Minibinder variants against a CopG family transcriptional regulator

The target was a CopG family transcriptional regulator from Bacillota.

Target sequence: MRFIKPKDKKVQKVNWEISEQTIDLVKAYAEYTDYSETEVVEFFLRYIREDKDFHTWATKKRNNKKLLKLLELQDNELGETTVE

Starting binder sequence: NNSITQAELERESAEVRAQAEVGNQQMLRDLRADLDRILDSFPPEDGGMTEDEDKELDRLIQQAIVKFLLTFFTIFFAAAVAIGELKARFASN

In silico complex, binder last:
Amino acid sequence: MRFIKPKDKKVQKVNWEISEQTIDLVKAYAEYTDYSETEVVEFFLRYIREDKDFHTWATKKRNNKKLLKLLELQDNELGETTVE
Amino acid sequence: NNSITQAELERESAEVRAQAEVGNQQMLRDLRADLDRILDSFPPEDGGMTEDEDKELDRLIQQAIVKFLLTFFTIFFAAAVAIGELKARFASN
């Protein structure tokens, strides 16, 4: 059937999840390249966000607010620095 | 016979990186195509999207990006490992 989840974790339903396989891959890459896990995730997000064709498409697409918010995982959420 | 020259290391490493970039660019185009279909399948944000539709749109966008994350690092990590193996063959001289 299934087992009771550990009591020491806060459990809640989320709309999405990241697999352990993906988390482990991020950790392995960070260790291999001597970057932090944060830097690895930032590299991934920057690759998407800074691709010129993707950026042009995304900023002009309708219903894009959620997409643009998700891609702006920086401390600075103003977004104006990406224009220049 | 595992050794390689400096010139072979540089050429082979450049080829590995170029192939990884081609693969990642194709995956990014696939992500864009997926997101295009998702964003077009919902009513306008300002013109009648229900709360349930709003939550579903958010979920689908996150899911598409997470799928791409797995693919992206699968490609990029394989390239890093291949380059690491080339470096080891060079260093074994």
């Amino acid at each position: 059937m299934r087992f009771i989840k550990p009591k020491d974790k806060k459990v809640q339903k989320v709309n999405w999840e990241i697999s352990e396989q993906t988390i482990d891959l991020v950790k392995a890459y960070a260790e291999y390249t001597d970057y932090s896990e944060t830097e690895v995730v930032e590299f991934f997000l920057r690759y998407i966000r800074e691709d010129k064709d993707f950026h042009t498409w995304a900023t002009k697409k309708r219903n894009n607010k959620k997409l643009l918010k998700l891609l702006e995982l920086q401390d600075n959420e103003l977004g104006e620095t990406t224009v220049e | 016979n595992n050794s390689i020259t400096q010139a072979e290391l540089e050429r082979e490493s450049a080829e590995v990186r170029a192939q990884a970039e081609v693969g990642n660019q194709q995956m990014l185009r696939d992500l864009r195509a997926d997101l295009d279909r998702i964003l077009d399948s919902f009513p306008p944000e300002d013109g009648g999207m229900t709360e349930d539709e709003d939550k579903e749109l958010d979920r689908l966008i996150q899911q598409a990006i997470v799928k791409f994350l797995l693919t992206f690092f699968t490609i990029f990590f394989a390239a890093a490992v291949a380059i690491g193996e080339l470096k080891a063959r060079f260093a074994s001289n």

Every structure and binding outcome here was computed, and nothing was measured.

Trial 1. With tyrosine in place of Leu39 and tryptophan in place of Phe73, predicted binding was greatly reduced from that of the starting design. Binder Leu39 had rested against target Trp57, Lys61 and Asn63, and binder Phe73 against target Leu25, Val26, Tyr29, Val40 and Phe44. The variant could not be placed reliably on the target. Either larger ring may have crowded its site, but their effects could not be separated.

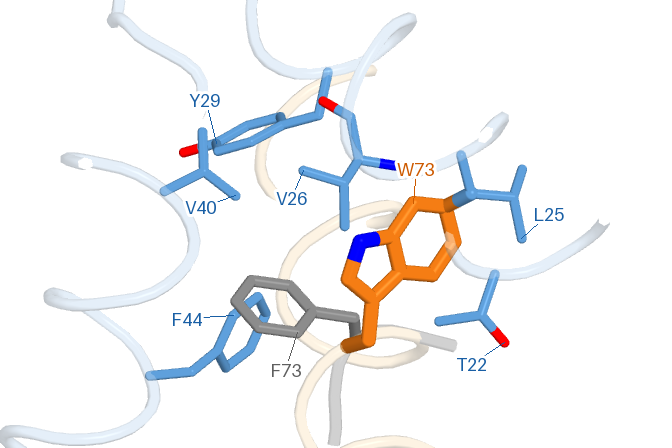
Tryptophan (orange) in place of Phe73 (gray), with target residues including Leu25, Val26, Tyr29 and Phe44 in blue. Here and below, any dashes link polar atoms that lie close in one sampled model; the discussion ignores those that don't recur across predictions.

Trial 2. Tryptophan in place of Phe72, on the binder's second helix, was predicted to impair binding. Both rings met target Phe43, Phe44 and Tyr47. Elsewhere, binder Asp36 lost its hydrogen bond to target Trp57, binder Asp40 its salt bridge to target Arg62, and binder Phe73 its contact with target Leu25. The larger indole may have shifted how the binder sat.

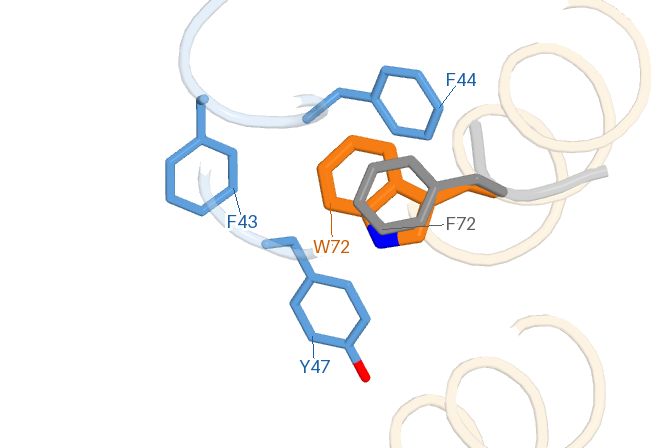
Tryptophan in place of Phe72, beside target Phe43, Phe44 and Tyr47.

Trial 3. A variant with alanine in place of Asp36 and phenylalanine in place of Ile61 ranked far lower. Binder Asp36 had hydrogen-bonded to target Trp57 and paired with the charge of target Lys61, while binder Ile61 had touched target Leu67. No dependable complex was predicted, leaving both the lost carboxylate and the added bulk as possible causes.

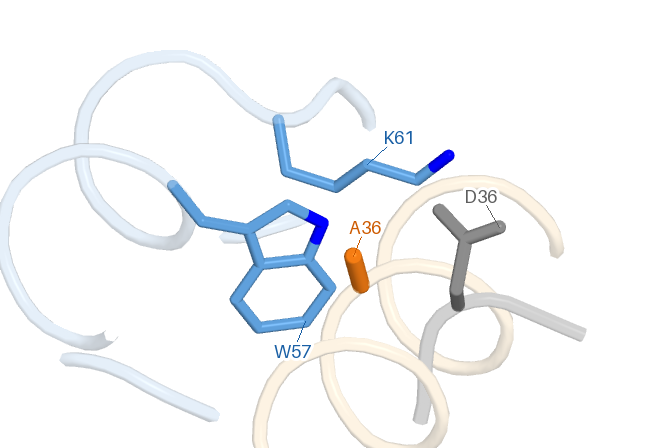
Alanine in place of Asp36, overlaid on the earlier design's pose, with target Trp57 and Lys61.

Trial 4. Alanine in place of Phe68 and valine in place of Phe73 were together predicted to improve binding, and the variant became the running best. Binder Ala68 kept target Phe44 but gave up Ile48, and of the old ring's target partners, Val73 kept only Val26. Meanwhile, binder Met27 gained contact with target Phe44 and Tyr47. Removing bulk may have let the helices settle better against this hydrophobic surface, although neither replacement was tested alone.

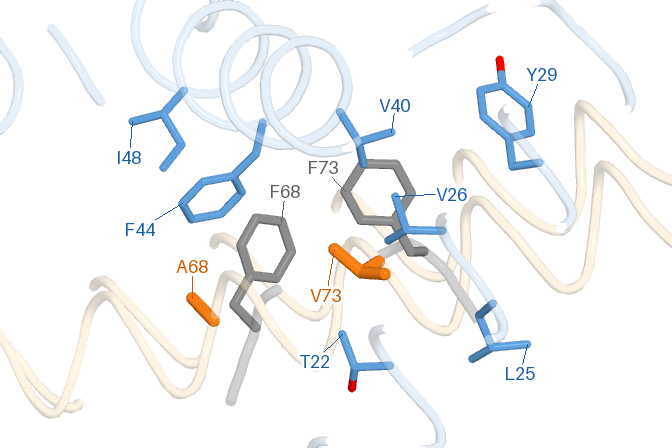
Valine in place of Phe73 and alanine in place of Phe68, near target Val26, Tyr29, Phe44 and Ile48.

Trial 5. Tryptophan in place of Gly84 left predicted binding essentially unchanged and was not kept. Like the glycine, it only grazed target Tyr32, although binder Ala80 gained contact with target Thr33. This position probably lay too far toward the rim for a large ring to become buried.

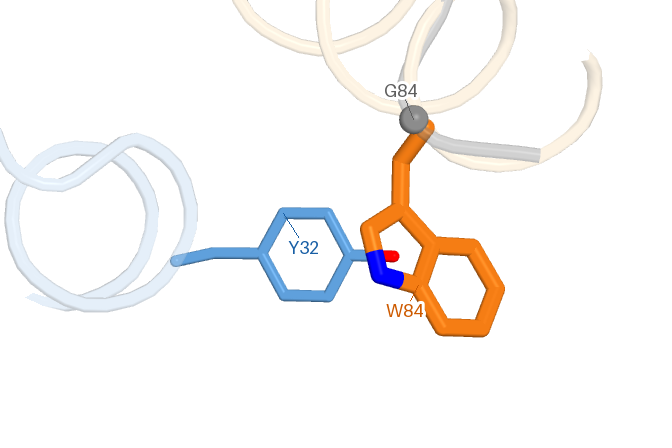
Tryptophan in place of Gly84 near target Tyr32, with the old binder overlaid on the new pose.

Trial 6. With asparagine in place of Leu28 and tyrosine in place of Leu39, the binder underperformed severely in silico. Binder Leu28 had nestled against target Tyr47, Ile48 and Asp51, whereas asparagine offered only a hydrogen bond to Asp51. Binder Tyr39 still touched target Lys61 and Asn63, but the backbone hydrogen bonds with target Arg62 and Asn63 were gone. Lost nonpolar packing, a poorly fitting tyrosine, or both could explain the drop.

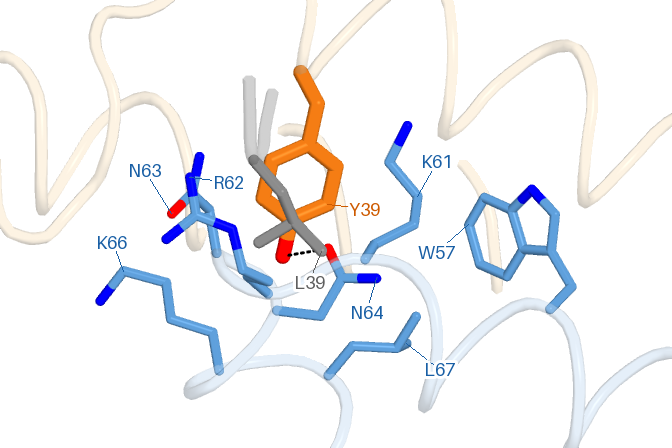
Tyrosine in place of Leu39, among target residues including Trp57, Lys61, Arg62 and Asn63.

Trial 7. The combination of asparagine in place of Leu35 and leucine in place of Ala80 was predicted to be strongly deleterious. Binder Leu35 had sat against target Phe54, Trp57 and Leu67, while binder Ala80 had only brushed target Tyr29 and Tyr32. The variant's placement was uncertain. A polar amide facing a hydrophobic patch was a plausible cause, but crowding by the new leucine could not be excluded.

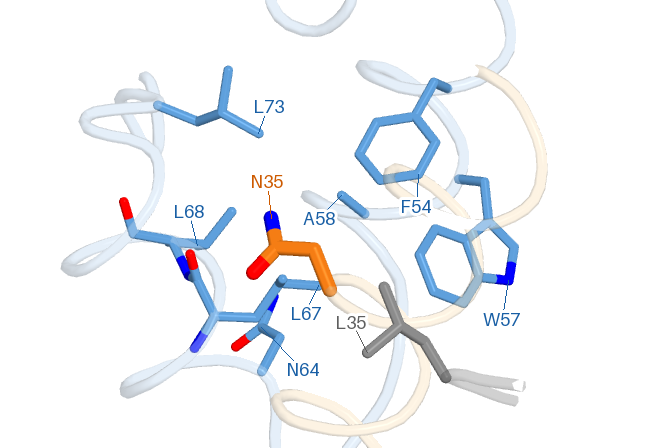
Asparagine in place of Leu35, overlaid on the earlier design's pose, near target Phe54, Trp57 and Leu67.

Trial 8. Methionine in place of Leu39 was predicted to be neutral, so leucine stayed. The flexible side chain kept contact with target Lys61 and Asn63 and extended to Asn64 and Leu67, but a backbone hydrogen bond with target Arg62 disappeared. The site seemed to accept a longer nonpolar chain without rewarding it.

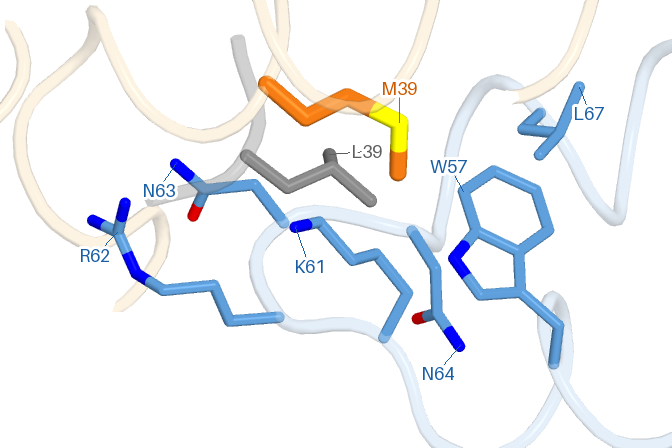
Methionine in place of Leu39, near target Lys61, Asn63, Asn64 and Leu67.

Trial 9. With methionine in place of Lys87, the design ranked about level with the running best and was set aside. Neither side chain made lasting contact with the target, which probably explained why removing the charge mattered so little.

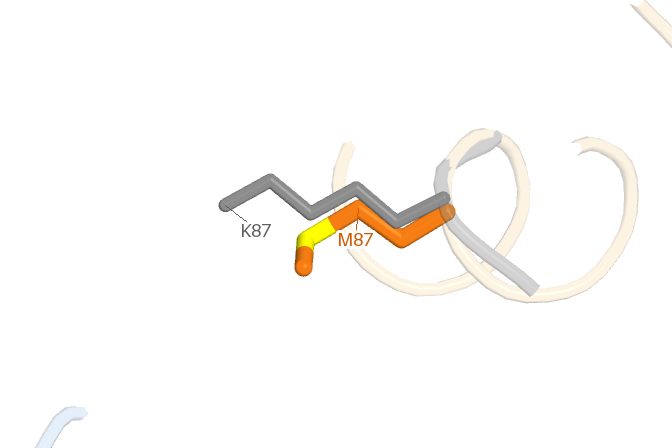
Methionine in place of Lys87, with the old binder overlaid on the new pose and no target residue near enough to draw.

Trial 10. Alanine in place of Leu70 outperformed the running best in silico and was carried forward. Both side chains touched target Thr22. Binder Asp36 regained a hydrogen bond to target Trp57 that had been lost in trial 4, while binder Gln25 lost its bond to target Asp51, among other losses. These mixed changes gave no clear explanation, though a methyl group may have fitted more easily against the target helix.

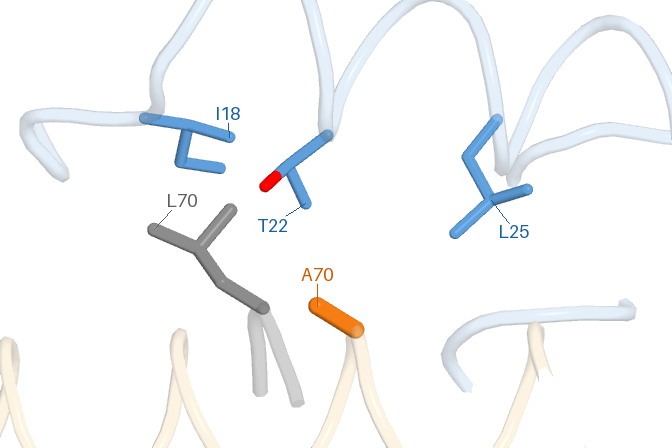
Alanine in place of binder Leu70, facing target Ile18, Thr22 and Leu25.

Trial 11. With isoleucine in place of Leu69 and methionine in place of Thr74, predicted binding was reduced. Binder Leu69 had spanned target Val26 and Phe44, whereas isoleucine reached only Phe44. Binder Met74 made fuller contact with target Leu25 than threonine had. Isoleucine branches closer to the backbone and may have suited the site less well, but its effect was not isolated.

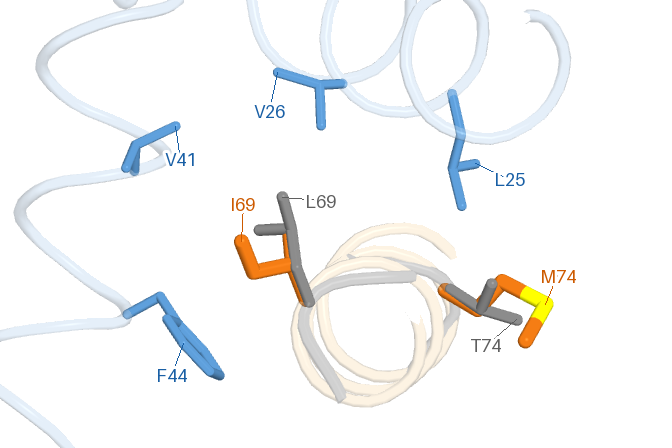
Isoleucine in place of Leu69 and methionine in place of Thr74, with target Leu25, Val26, Val41 and Phe44.

Trial 12. Histidine in place of Gln25 made no appreciable difference to predicted binding and was not retained. The glutamine had hydrogen-bonded to target Tyr47, while histidine merely skimmed target Tyr47 and Asp51. That bond apparently contributed little.

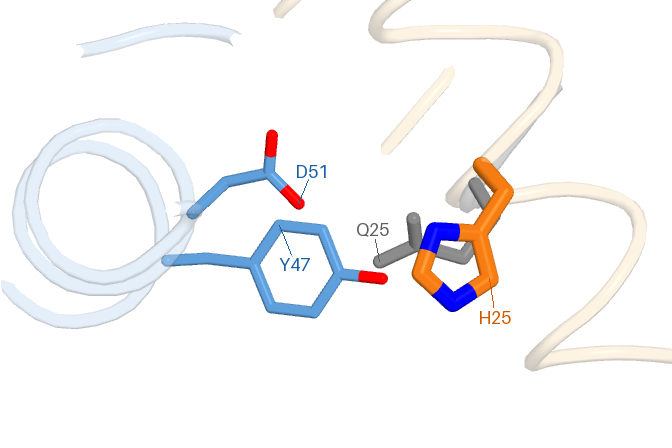
Histidine in place of Gln25, beside target Tyr47 and Asp51.

Trial 13. Serine in place of Asp36 was predicted to be neutral, and the running best stood. The hydroxyl preserved the hydrogen bond to target Trp57, but the packing on that ring and the salt bridge to target Lys61 were lost. The charge seemed dispensable, perhaps because binder Asp40 also paired with that lysine.

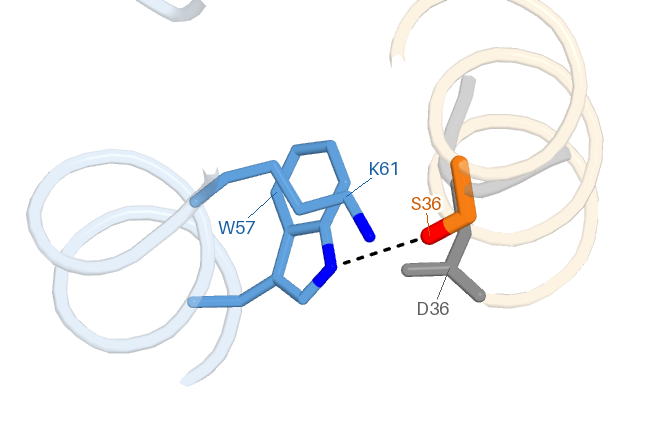
Serine in place of Asp36, with target Trp57 and Lys61.

Trial 14. A design with methionine in place of both Leu39 and Gln62 ranked about the same and was not adopted. Binder Met39 again reached target Asn64 and Leu67, and binder Met62 touched target Leu70 as well as Trp16, the glutamine's partner. Binder Asp36 lost its hydrogen bond to target Trp57. As in trial 8, wider nonpolar contact brought no predicted advantage.

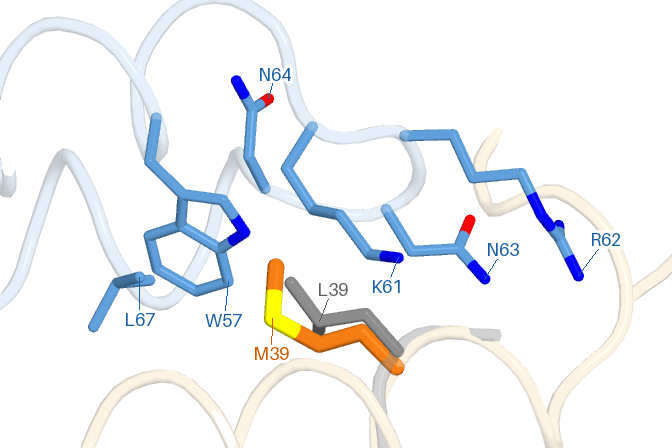
Methionine in place of Leu39, among target residues including Trp57, Asn63, Asn64 and Leu67.

Trial 15. With glycine in place of Leu57, predicted binding was about unchanged, and leucine was kept. Contact with target Lys66 nearly vanished, and backbone hydrogen bonds with target Arg62 and Asn64 were lost elsewhere. New contacts, including those from binder Leu39 to target Asn64 and Leu67, may have compensated, even though glycine generally destabilizes helices.

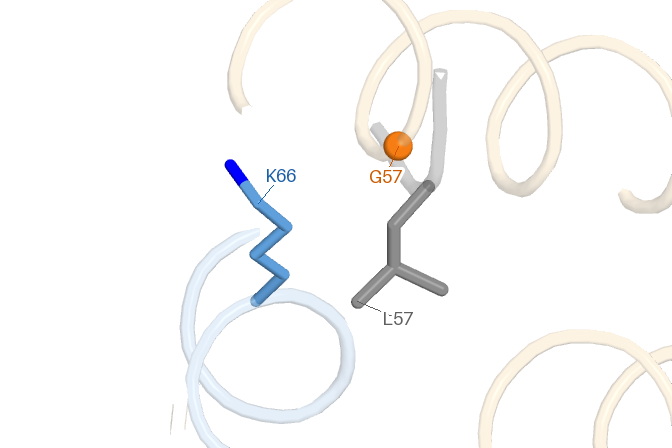
Glycine in place of Leu57, next to target Lys66.

Trial 16. Tryptophan in place of Val81 was predicted to be deleterious. The valine had sat against target Tyr32, but the much larger indole hardly met it. A compact side chain seemed better able to lie against this ring.

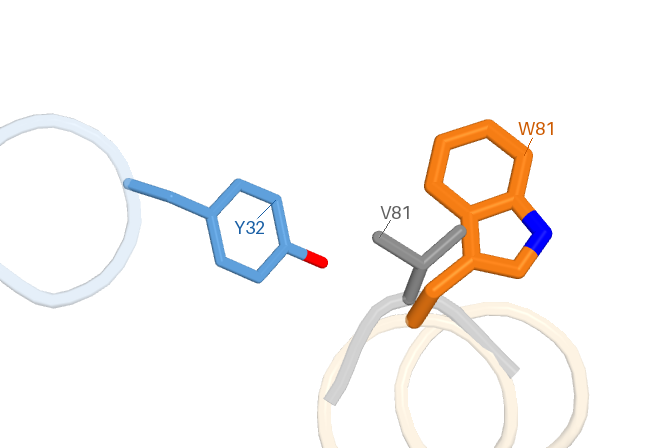
Tryptophan in place of Val81, beside target Tyr32.

Trial 17. Phenylalanine in place of Glu45, together with leucine in place of Ala70, underperformed in silico. Glu45, in the binder's loop, had lain against target Asn63 and Lys65 and hydrogen-bonded to the target backbone at Asn64 and Lys65. Phenylalanine, lacking a carboxylate, kept only the backbone bond with target Asn63. Binder Leu70 touched target Gln21 and Leu25 as well as Thr22, but it reversed the favorable replacement of trial 10, so either change could have contributed.

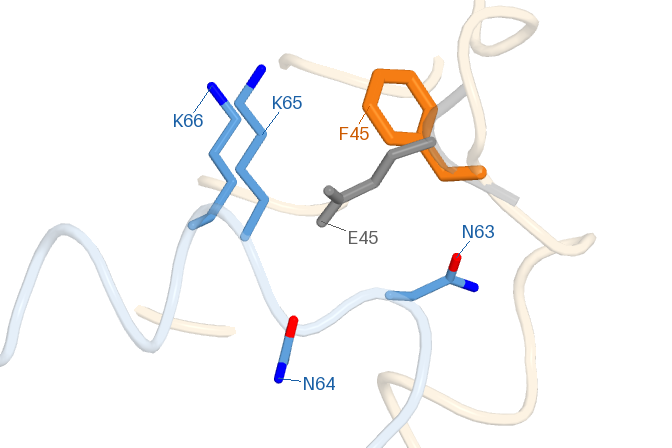
Phenylalanine in place of Glu45, with target Asn63, Asn64, Lys65 and Lys66.

Trial 18. With tryptophan in place of Phe72 and asparagine in place of Phe76, predicted binding was improved, and both were kept. Binder Trp72 touched target Phe43 in addition to Phe44 and Tyr47, the phenylalanine's partners in the running best. Binder Asn76 preserved contact with target Tyr29. Since tryptophan alone had ranked lower in trial 2, the smaller neighbors at binder positions 68, 73 and 76 may have made room for it. The gain could also have come from asparagine itself.

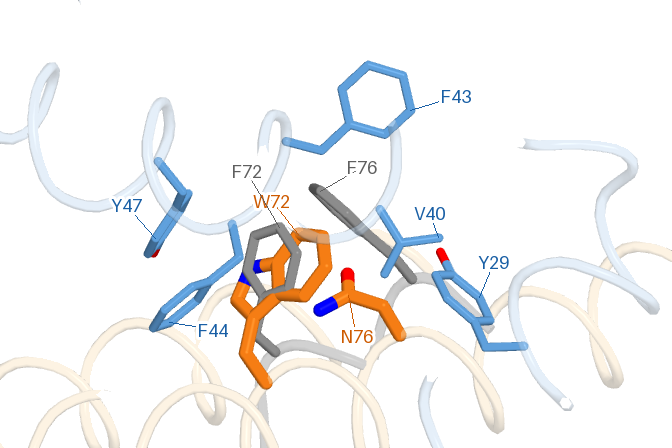
Tryptophan in place of Phe72 and asparagine in place of Phe76, with target Tyr29, Val40, Phe43, Phe44 and Tyr47.

The design from trial 18 was the overall best and ranked far higher than the start in predicted binding. It carried Ala68, Ala70, Trp72, Val73 and Asn76, all on the second helix.

Final binder sequence: NNSITQAELERESAEVRAQAEVGNQQMLRDLRADLDRILDSFPPEDGGMTEDEDKELDRLIQQAIVKALATWVTINFAAAVAIGELKARFASN

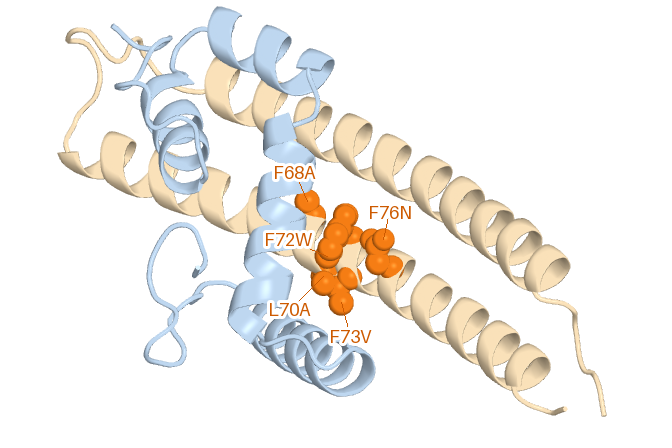
The whole final complex, with the target in pale blue, the binder in pale orange and side chains that differ from the start as orange spheres.

For this target, the predictions favored a hydrophobic binder face with carefully limited bulk. On the first helix, the best design retained Leu28 against target Tyr47 and Ile48, and Leu35 against target Phe54, Trp57 and Leu67. Binder position 39 accepted leucine or methionine. Binder Asp40, Glu45 and Asp54 supplied acidic partners for the basic target stretch from Lys61 to Lys66, whereas binder positions 25, 36, 57, 84 and 87 tolerated the single replacements tried.

On the second helix, the predictions favored Leu69 spanning target Val26 and Phe44, and an aromatic ring at binder position 72 against target Phe43, Phe44 and Tyr47. Around these, the binder ranked higher with smaller residues: Ala68 with Val73, Ala70 alone, and Asn76 with Trp72. Binder Phe77 and the compact Val81 covered target Tyr32.

The predictions argued against tryptophan at binder position 81, or at 72 amid the original bulky neighbors. Asparagine at 28 or 35, tyrosine at 39, phenylalanine at 45 or 61, isoleucine at 69 and tryptophan at 73 also appeared worth avoiding, although each was tested only alongside another replacement.